Client: The target is a putative plasmid stability protein from Cyanophyceae, possibly a single domain of it.

Target sequence: MSYSVFLAPAAERQLKKLPNKVKAQIVPILKTLTDDPHPSGSAKLKGAEDLWKIRKGAYRVIYQIQDKKLTILVVNIAHRRDVYKDKS

Starting nanobody, numbered sequentially: EVQLVESGGGLVQPGGSLRLSCAASGFTLNIYSIAWFRQAPGKEREGVSGINTVDGSTYYADSVKGRFTISSDNAKNTVYLQMNSLRPEDTAVYYCARSRSIFIPSLRLSEYGYWGKGTLVTVSS

The two are predicted to dock like this:
């Protein structure tokens, strides 16, 4: 069973700005979501929209699973430190 | 915004060759599938060839296998279709399209949501 993976506008911009070496680490994670929406190392975020996170090194990917539509919306790709700064 | 601009169409004799180009902008080329579709008069638009620009995987309709070659130049944000051994039945408007989602291995029309205006290829003696 395969999921269609979409990037929200913010995630698109964030991915485009990543250094090529980091992008090479993040892109395989996004590809894994097409086959497995809950890969090893994923964790649920609390919330009404069924949000999940995956960490890779200093970065994390936030995504939403829409099981009825077999779709995943990647909402954020950010450096872990930047996320902590914006938490307030 | 997503833009796709095709070029390279024209008139060519049977057995001839053409190279189509699709210049892409407004998105990260190397995670989406780009495909060529074609529509001949009186026929439905059909998939011709596609490429996943991440891993270089390529897909071809049976009718063009061995004759057409799709490739990408990610530095130029451009996808190419080399068409060899052209036949009159290859006559059509050729469209470049980008997938709606990332990593699709498909030539299904419904999976593509961003389209160029097309370039005409006519194969006639």
């Amino acid at each position: 069973m395969s999921y269609s993976v979409f990037l929200a506008p913010a995630a698109e911009r964030q991915l485009k700005k990543l250094p090529n070496k980091v992008k090479a680490q993040i892109v395989p994670i996004l590809k894994t979501l097409t086959d497995d929406p809950h890969p090893s190392g994923s964790a649920k975020l609390k919330g009404a929209e069924d949000l999940w996170k995956i960490r890779k090194g200093a970065y994390r990917v936030i995504y939403q699973i829409q099981d009825k539509k077999l779709t995943i919306l990647v909402v954020n790709i950010a450096h872990r430190r930047d996320v902590y700064k914006d938490k307030s | 915004e997503v833009q796709l601009v095709e070029s390279g169409g024209g008139l060519v004799q049977p057995g001839g060759s053409l190279r189509l180009s699709c210049a892409a902008s407004g998105f990260t080329l190397n995670i989406y599938s780009i495909a060529w579709f074609r529509q001949a008069p009186g026929k439905e638009r059909e998939g011709v060839s596609g490429i996943n620009t991440v891993d270089g995987s390529t897909y071809y309709a049976d009718s063009v296998k061995g004759r057409f070659t799709i490739s990408s130049d990610n530095a130029k944000n451009t996808v190419y279709l080399q068409m060899n051994s052209l036949r009159p039945e290859d006559t059509a408007v050729y469209y470049c399209a980008r997938s709606r989602s990332i990593f699709i291995p498909s030539l299904r029309l419904s999976e593509y949501g961003y389209w160029g205006k097309g370039t005409l290829v006519t194969v006639s003696s």

Consultant: Every structure and every change in binding here is a computer prediction, not a measurement.

Client: I31Y, in the binder's CDR1: keep or toss, binding-wise?

Consultant: Toss; predicted binding worsens. I31 nestles against the target's L7, L15 and V27, whereas the tyrosine version cannot be placed on the target with confidence. A large ring with a polar tip probably fits this hydrophobic patch poorly.

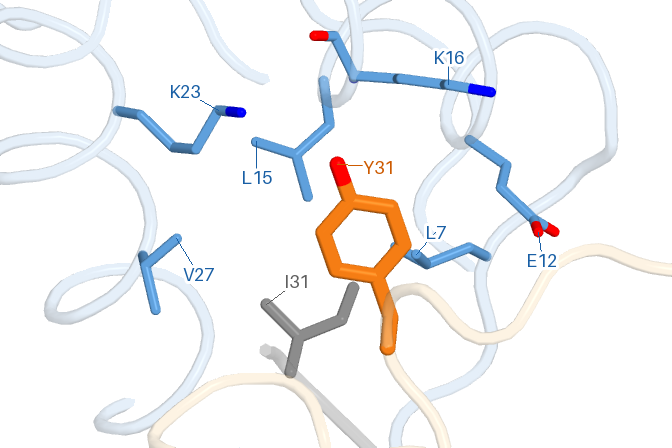
I31Y near target residues L7, L15 and V27, with the old side chain gray, the new one orange and the target's residues blue. Dashes in these pictures mark polar contacts in a single prediction; the text goes by what most predictions agree on, which may be fewer bonds.

Client: Quick sanity check on V54D, in CDR2: gain, loss, or wash?

Consultant: A predicted gain. Valine rests against the target's V27, while aspartate forms a salt bridge with the target's K31. That lysine already pairs with the binder's D55, and more negative charge beside it seems to be worth more than the hydrophobic contact. This design becomes the parent.

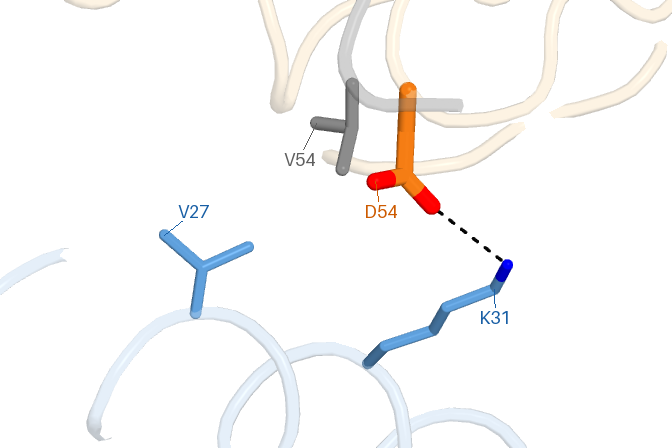
V54D with target residues V27 and K31.

Client: I need a short answer for my report: what is the expected effect of S101A, in CDR3?

Consultant: It is expected to enhance binding, so it joins the parent. Serine and alanine both lie against S4 and F6 on the target's strand, so the contacts alone don't explain the gain. Possibly a methyl group suits the neighboring aromatic ring better than a hydroxyl, which is costly to shield from water.

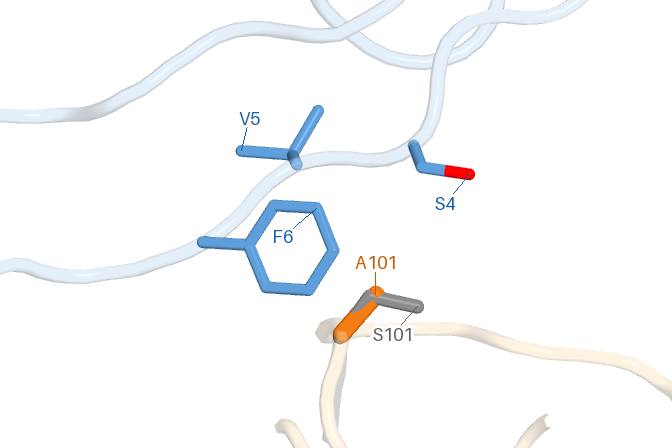
S101A with target residues S4, V5 and F6.

Client: Keep or toss S110E, further along CDR3?

Consultant: Either; predicted binding is about the same. Neither serine nor glutamate makes a lasting contact with the target, so the new charge apparently has nothing to pair with. The parent keeps S110.

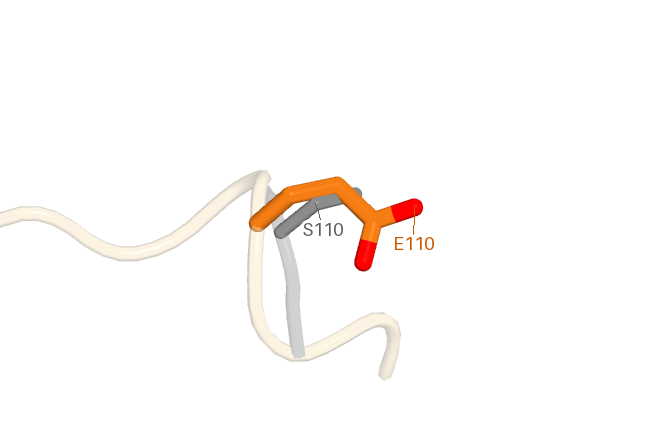
S110E, with no target residue close enough to draw.

Client: Y32D, in CDR1: gain, loss, or wash?

Consultant: A large predicted loss. The binder's Y32 hydrogen-bonds to the target's E12 and also leans against it. With aspartate, no reliable bound arrangement emerges. Losing the ring and its hydroxyl likely removes an anchor, and a negative charge near E12 may add repulsion. Y32 stays.

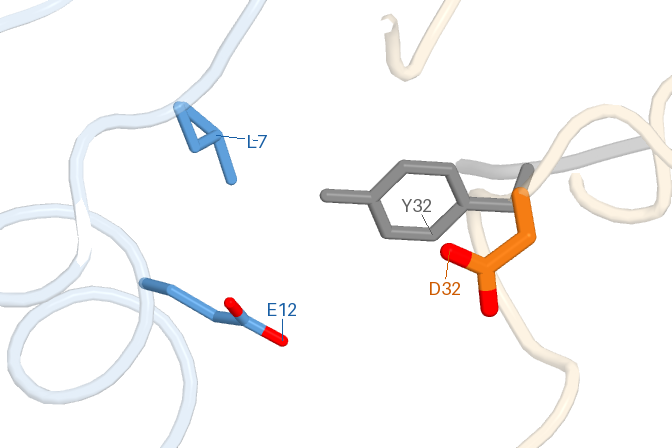
Y32D with target residues L7 and E12.

Client: What should I expect from G26D, also in CDR1?

Consultant: Essentially no effect on predicted binding. Glycine only grazes the target's K16, and aspartate makes a salt bridge with it. An exposed ion pair often does little more than repay the cost of displacing water, which may be the case here. The parent keeps G26.

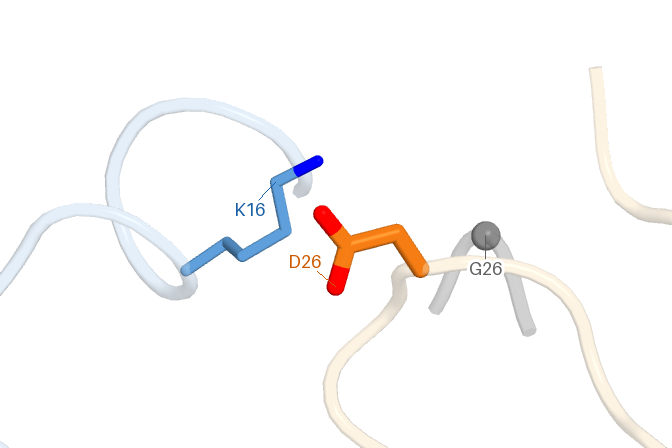
G26D with target residue K16.

Client: Is N30I, in the same loop, one to keep or toss?

Consultant: Keep; binding improves in the prediction. Asparagine has no stable contact, and isoleucine merely brushes the target's V27. Next door, though, the binder's I31 regains contacts with the target's L7 and L15 that had lapsed since the starting design. The benefit may therefore be indirect, through how the loop sits. This is the new parent.

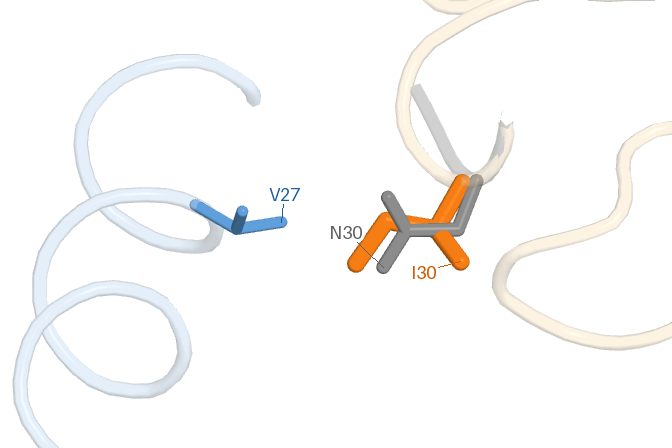
N30I with target residue V27.

Client: A quick check on S33A, at the end of CDR1: gain, loss, or wash?

Consultant: A predicted wash. The binder's residue 33 has no consistent contact with the target as serine or alanine, so the hydroxyl seems to matter little. The parent is unchanged.

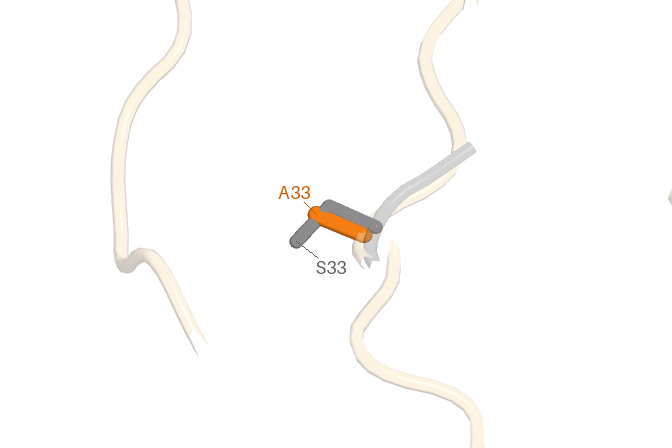
S33A, with no target residue near enough to show.

Client: For the report, what is the expected effect of F27Y in CDR1 together with D55T in CDR2?

Consultant: They are expected to diminish binding. The binder's residue 27 trades a glancing contact with the target's E12 for one with K16. Threonine at 55 has no charge, so the salt bridge to the target's K31 fades to a light touch. The binder's R98 gains a salt bridge to E12, yet the design still falls behind. The lost pairing with K31 is a plausible cause, but the edits come together, so neither can be singled out. Both are dropped.

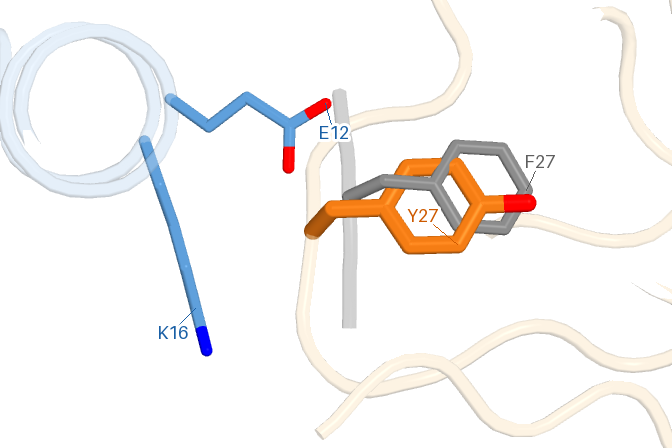
F27Y with target residues E12 and K16.

Client: And D55E by itself: keep or toss?

Consultant: Either; modelled binding hardly moves. Glutamate preserves aspartate's salt bridge to the target's K31. The long, flexible lysine can presumably meet either acid, which suggests charge matters more here than reach. The parent keeps D55.

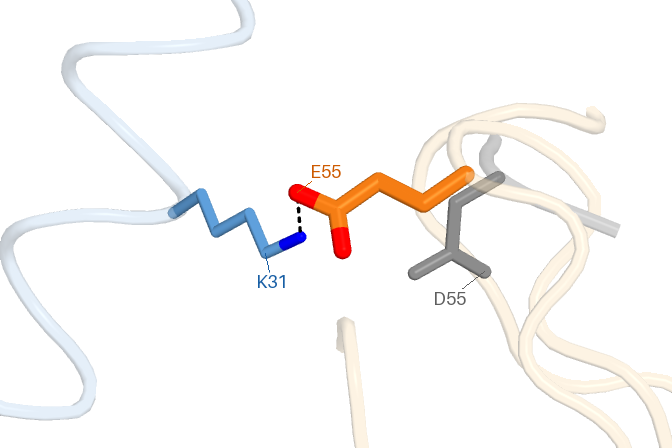
D55E with target residue K31.

Client: N52I in CDR2 plus I104K in CDR3: gain, loss, or wash?

Consultant: A gain, as modelled. The binder's residue 52 has no regular contact before or after. At 104, isoleucine has none either, but lysine hydrogen-bonds to the target's S4. Meanwhile, the binder's I31 loses the target's L7 and L15, and its F103 loses the target's T34. The new bond may help, as may a change in CDR2's shape, but the credit can't be divided. Both edits enter the parent.

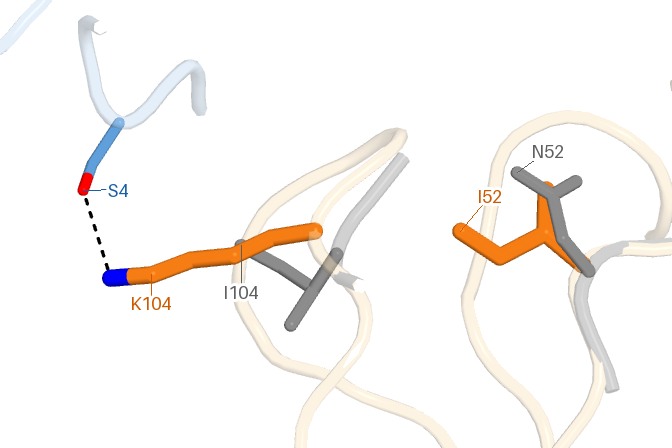
I104K and N52I, with target residue S4.

Client: In short, what do you expect from I31V with Y32Q, both in CDR1?

Consultant: Much weaker predicted binding. Valine at 31 keeps the contact with the target's V27 and adds L15, while the binder's T28 loses L15. Glutamine at 32 only skims the target's L7 and E12, without tyrosine's hydrogen bond or close fit. Because Y32D also fares badly, I suspect the missing tyrosine, although I31V may contribute. Neither edit is kept.

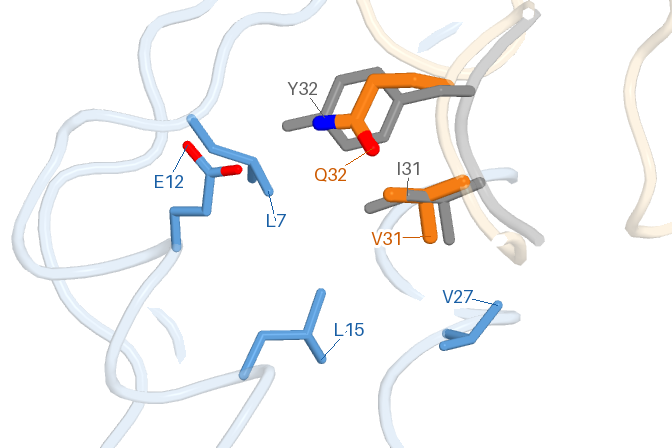
I31V and Y32Q with target residues L7, E12, L15 and V27.

Client: Keep or toss R98Q with I102V, both in CDR3?

Consultant: Toss; computed binding worsens. The binder's R98 has a faint contact with the target's E12, which glutamine lacks. Valine at 102 retains the backbone hydrogen bond and contact with the target's V5, but no longer reaches its L7 or L30. The binder's D54 also loses its salt bridge to K31. The shorter valine may underfill a hydrophobic pocket, though this pair can't separate that from the loss of arginine.

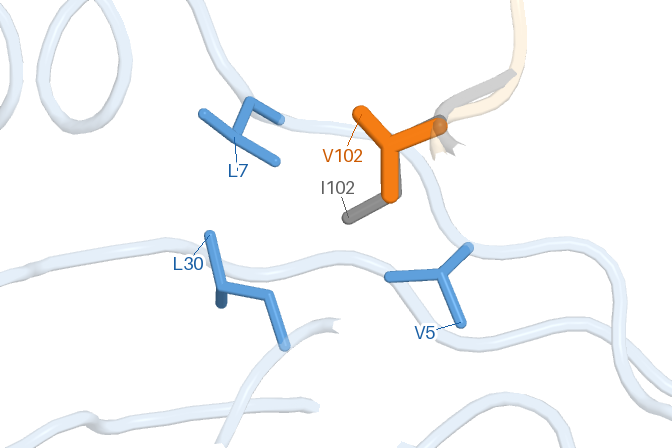
I102V with target residues V5, L7 and L30.

Client: Sanity check on Y32E, back in CDR1: gain, loss, or wash?

Consultant: A heavy predicted loss. In place of tyrosine's hydrogen bond and snug contact with the target's E12, there is no trustworthy bound structure. Glutamate's extra length does not rescue what aspartate loses. Since the design with neutral glutamine also suffers, the common factor appears to be the missing tyrosine, with repulsion perhaps adding to it. The parent keeps Y32.

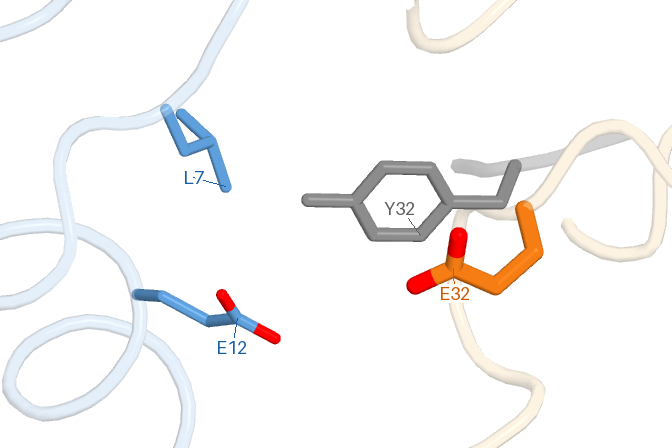
Y32E with target residues L7 and E12.

Client: What effect should I report for R100F, in CDR3?

Consultant: It is expected to have little or no effect. Arginine and phenylalanine both sit against the target's F6, so an aromatic partner brings no evident advantage. Elsewhere, the binder's T28 gains a hydrogen bond to the target's E12 through backbone, and its D54 loses the salt bridge to K31. Those shifts may offset each other. The parent keeps R100.

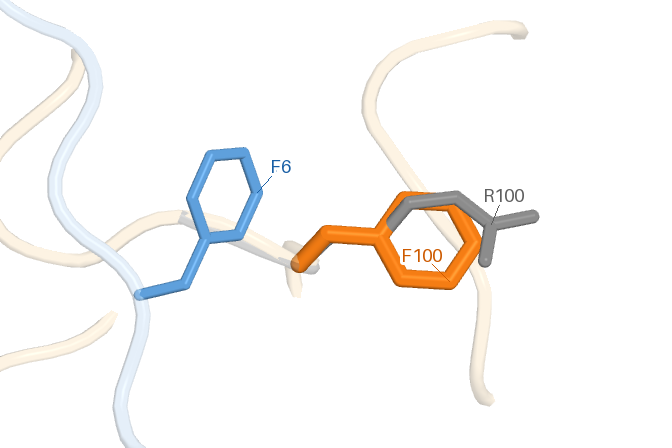
R100F with target residue F6.

Client: And R100G: keep or toss?

Consultant: Either; predicted binding stays about level. Glycine gives up arginine's close contact with the target's F6 and only brushes V5 and F6. The same changes at the binder's T28 and D54 recur. With a ring and no side chain at all doing about equally well, position 100 seems to contribute little through its side chain. The parent stands.

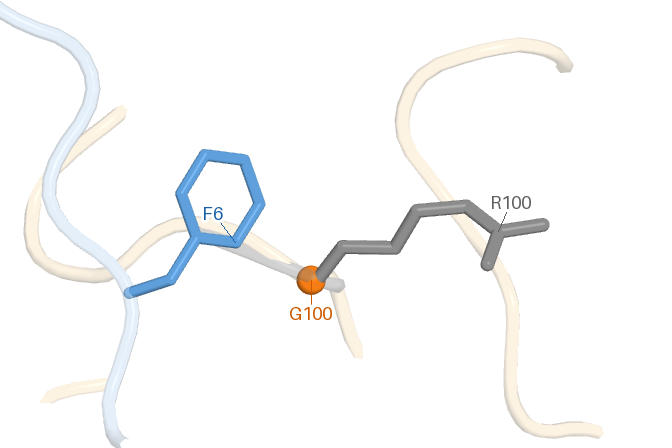
R100G with target residue F6.

Client: Which design comes out best overall?

Consultant: The one carrying N30I, N52I, V54D, S101A and I104K. It is predicted to bind far better than the starting nanobody, and its modelled interface is a confident one.

Final sequence: EVQLVESGGGLVQPGGSLRLSCAASGFTLIIYSIAWFRQAPGKEREGVSGIITDDGSTYYADSVKGRFTISSDNAKNTVYLQMNSLRPEDTAVYYCARSRAIFKPSLRLSEYGYWGKGTLVTVSS

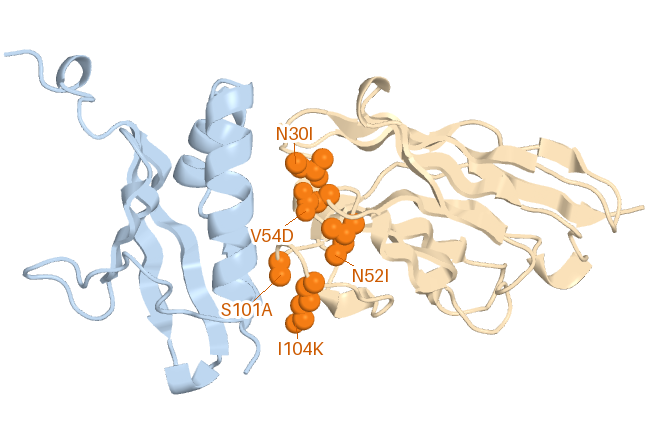
The whole final complex, with the target pale blue, the binder pale orange and side chains that differ from the start as orange spheres.

Client: So what does this target want from a binder?

Consultant: The predictions favor a hydrophobic center with well-placed polar partners around it. In CDR3, I102 hydrogen-bonds backbone to backbone with the target's V5, and its side chain reaches the target's V5, L7 and L30. Beside it, F103 covers the target's V27, L30 and K31, though no design tests a replacement. Alanine is preferred to serine at 101, against the target's F6. Lysine at 104 supplies a hydrogen bond to the target's S4, with its benefit seen only alongside N52I.

In CDR1, the clearest preference is tyrosine at 32, facing the target's E12. The predictions also favor an aliphatic side chain at 31, against the target's V27, and isoleucine over asparagine at 30. In CDR2, they favor acids near the target's K31: aspartate at 54, and aspartate or glutamate at 55.

They argue against acids at the binder's position 32 and tyrosine at 31. Glutamine at 32, removing the charge at 55 or 98, and shortening 102 all call for caution, though each appears only in a paired edit. The binder's positions 26, 33, 100 and 110 tolerate the replacements tried without predicted gain, even where a new salt bridge forms.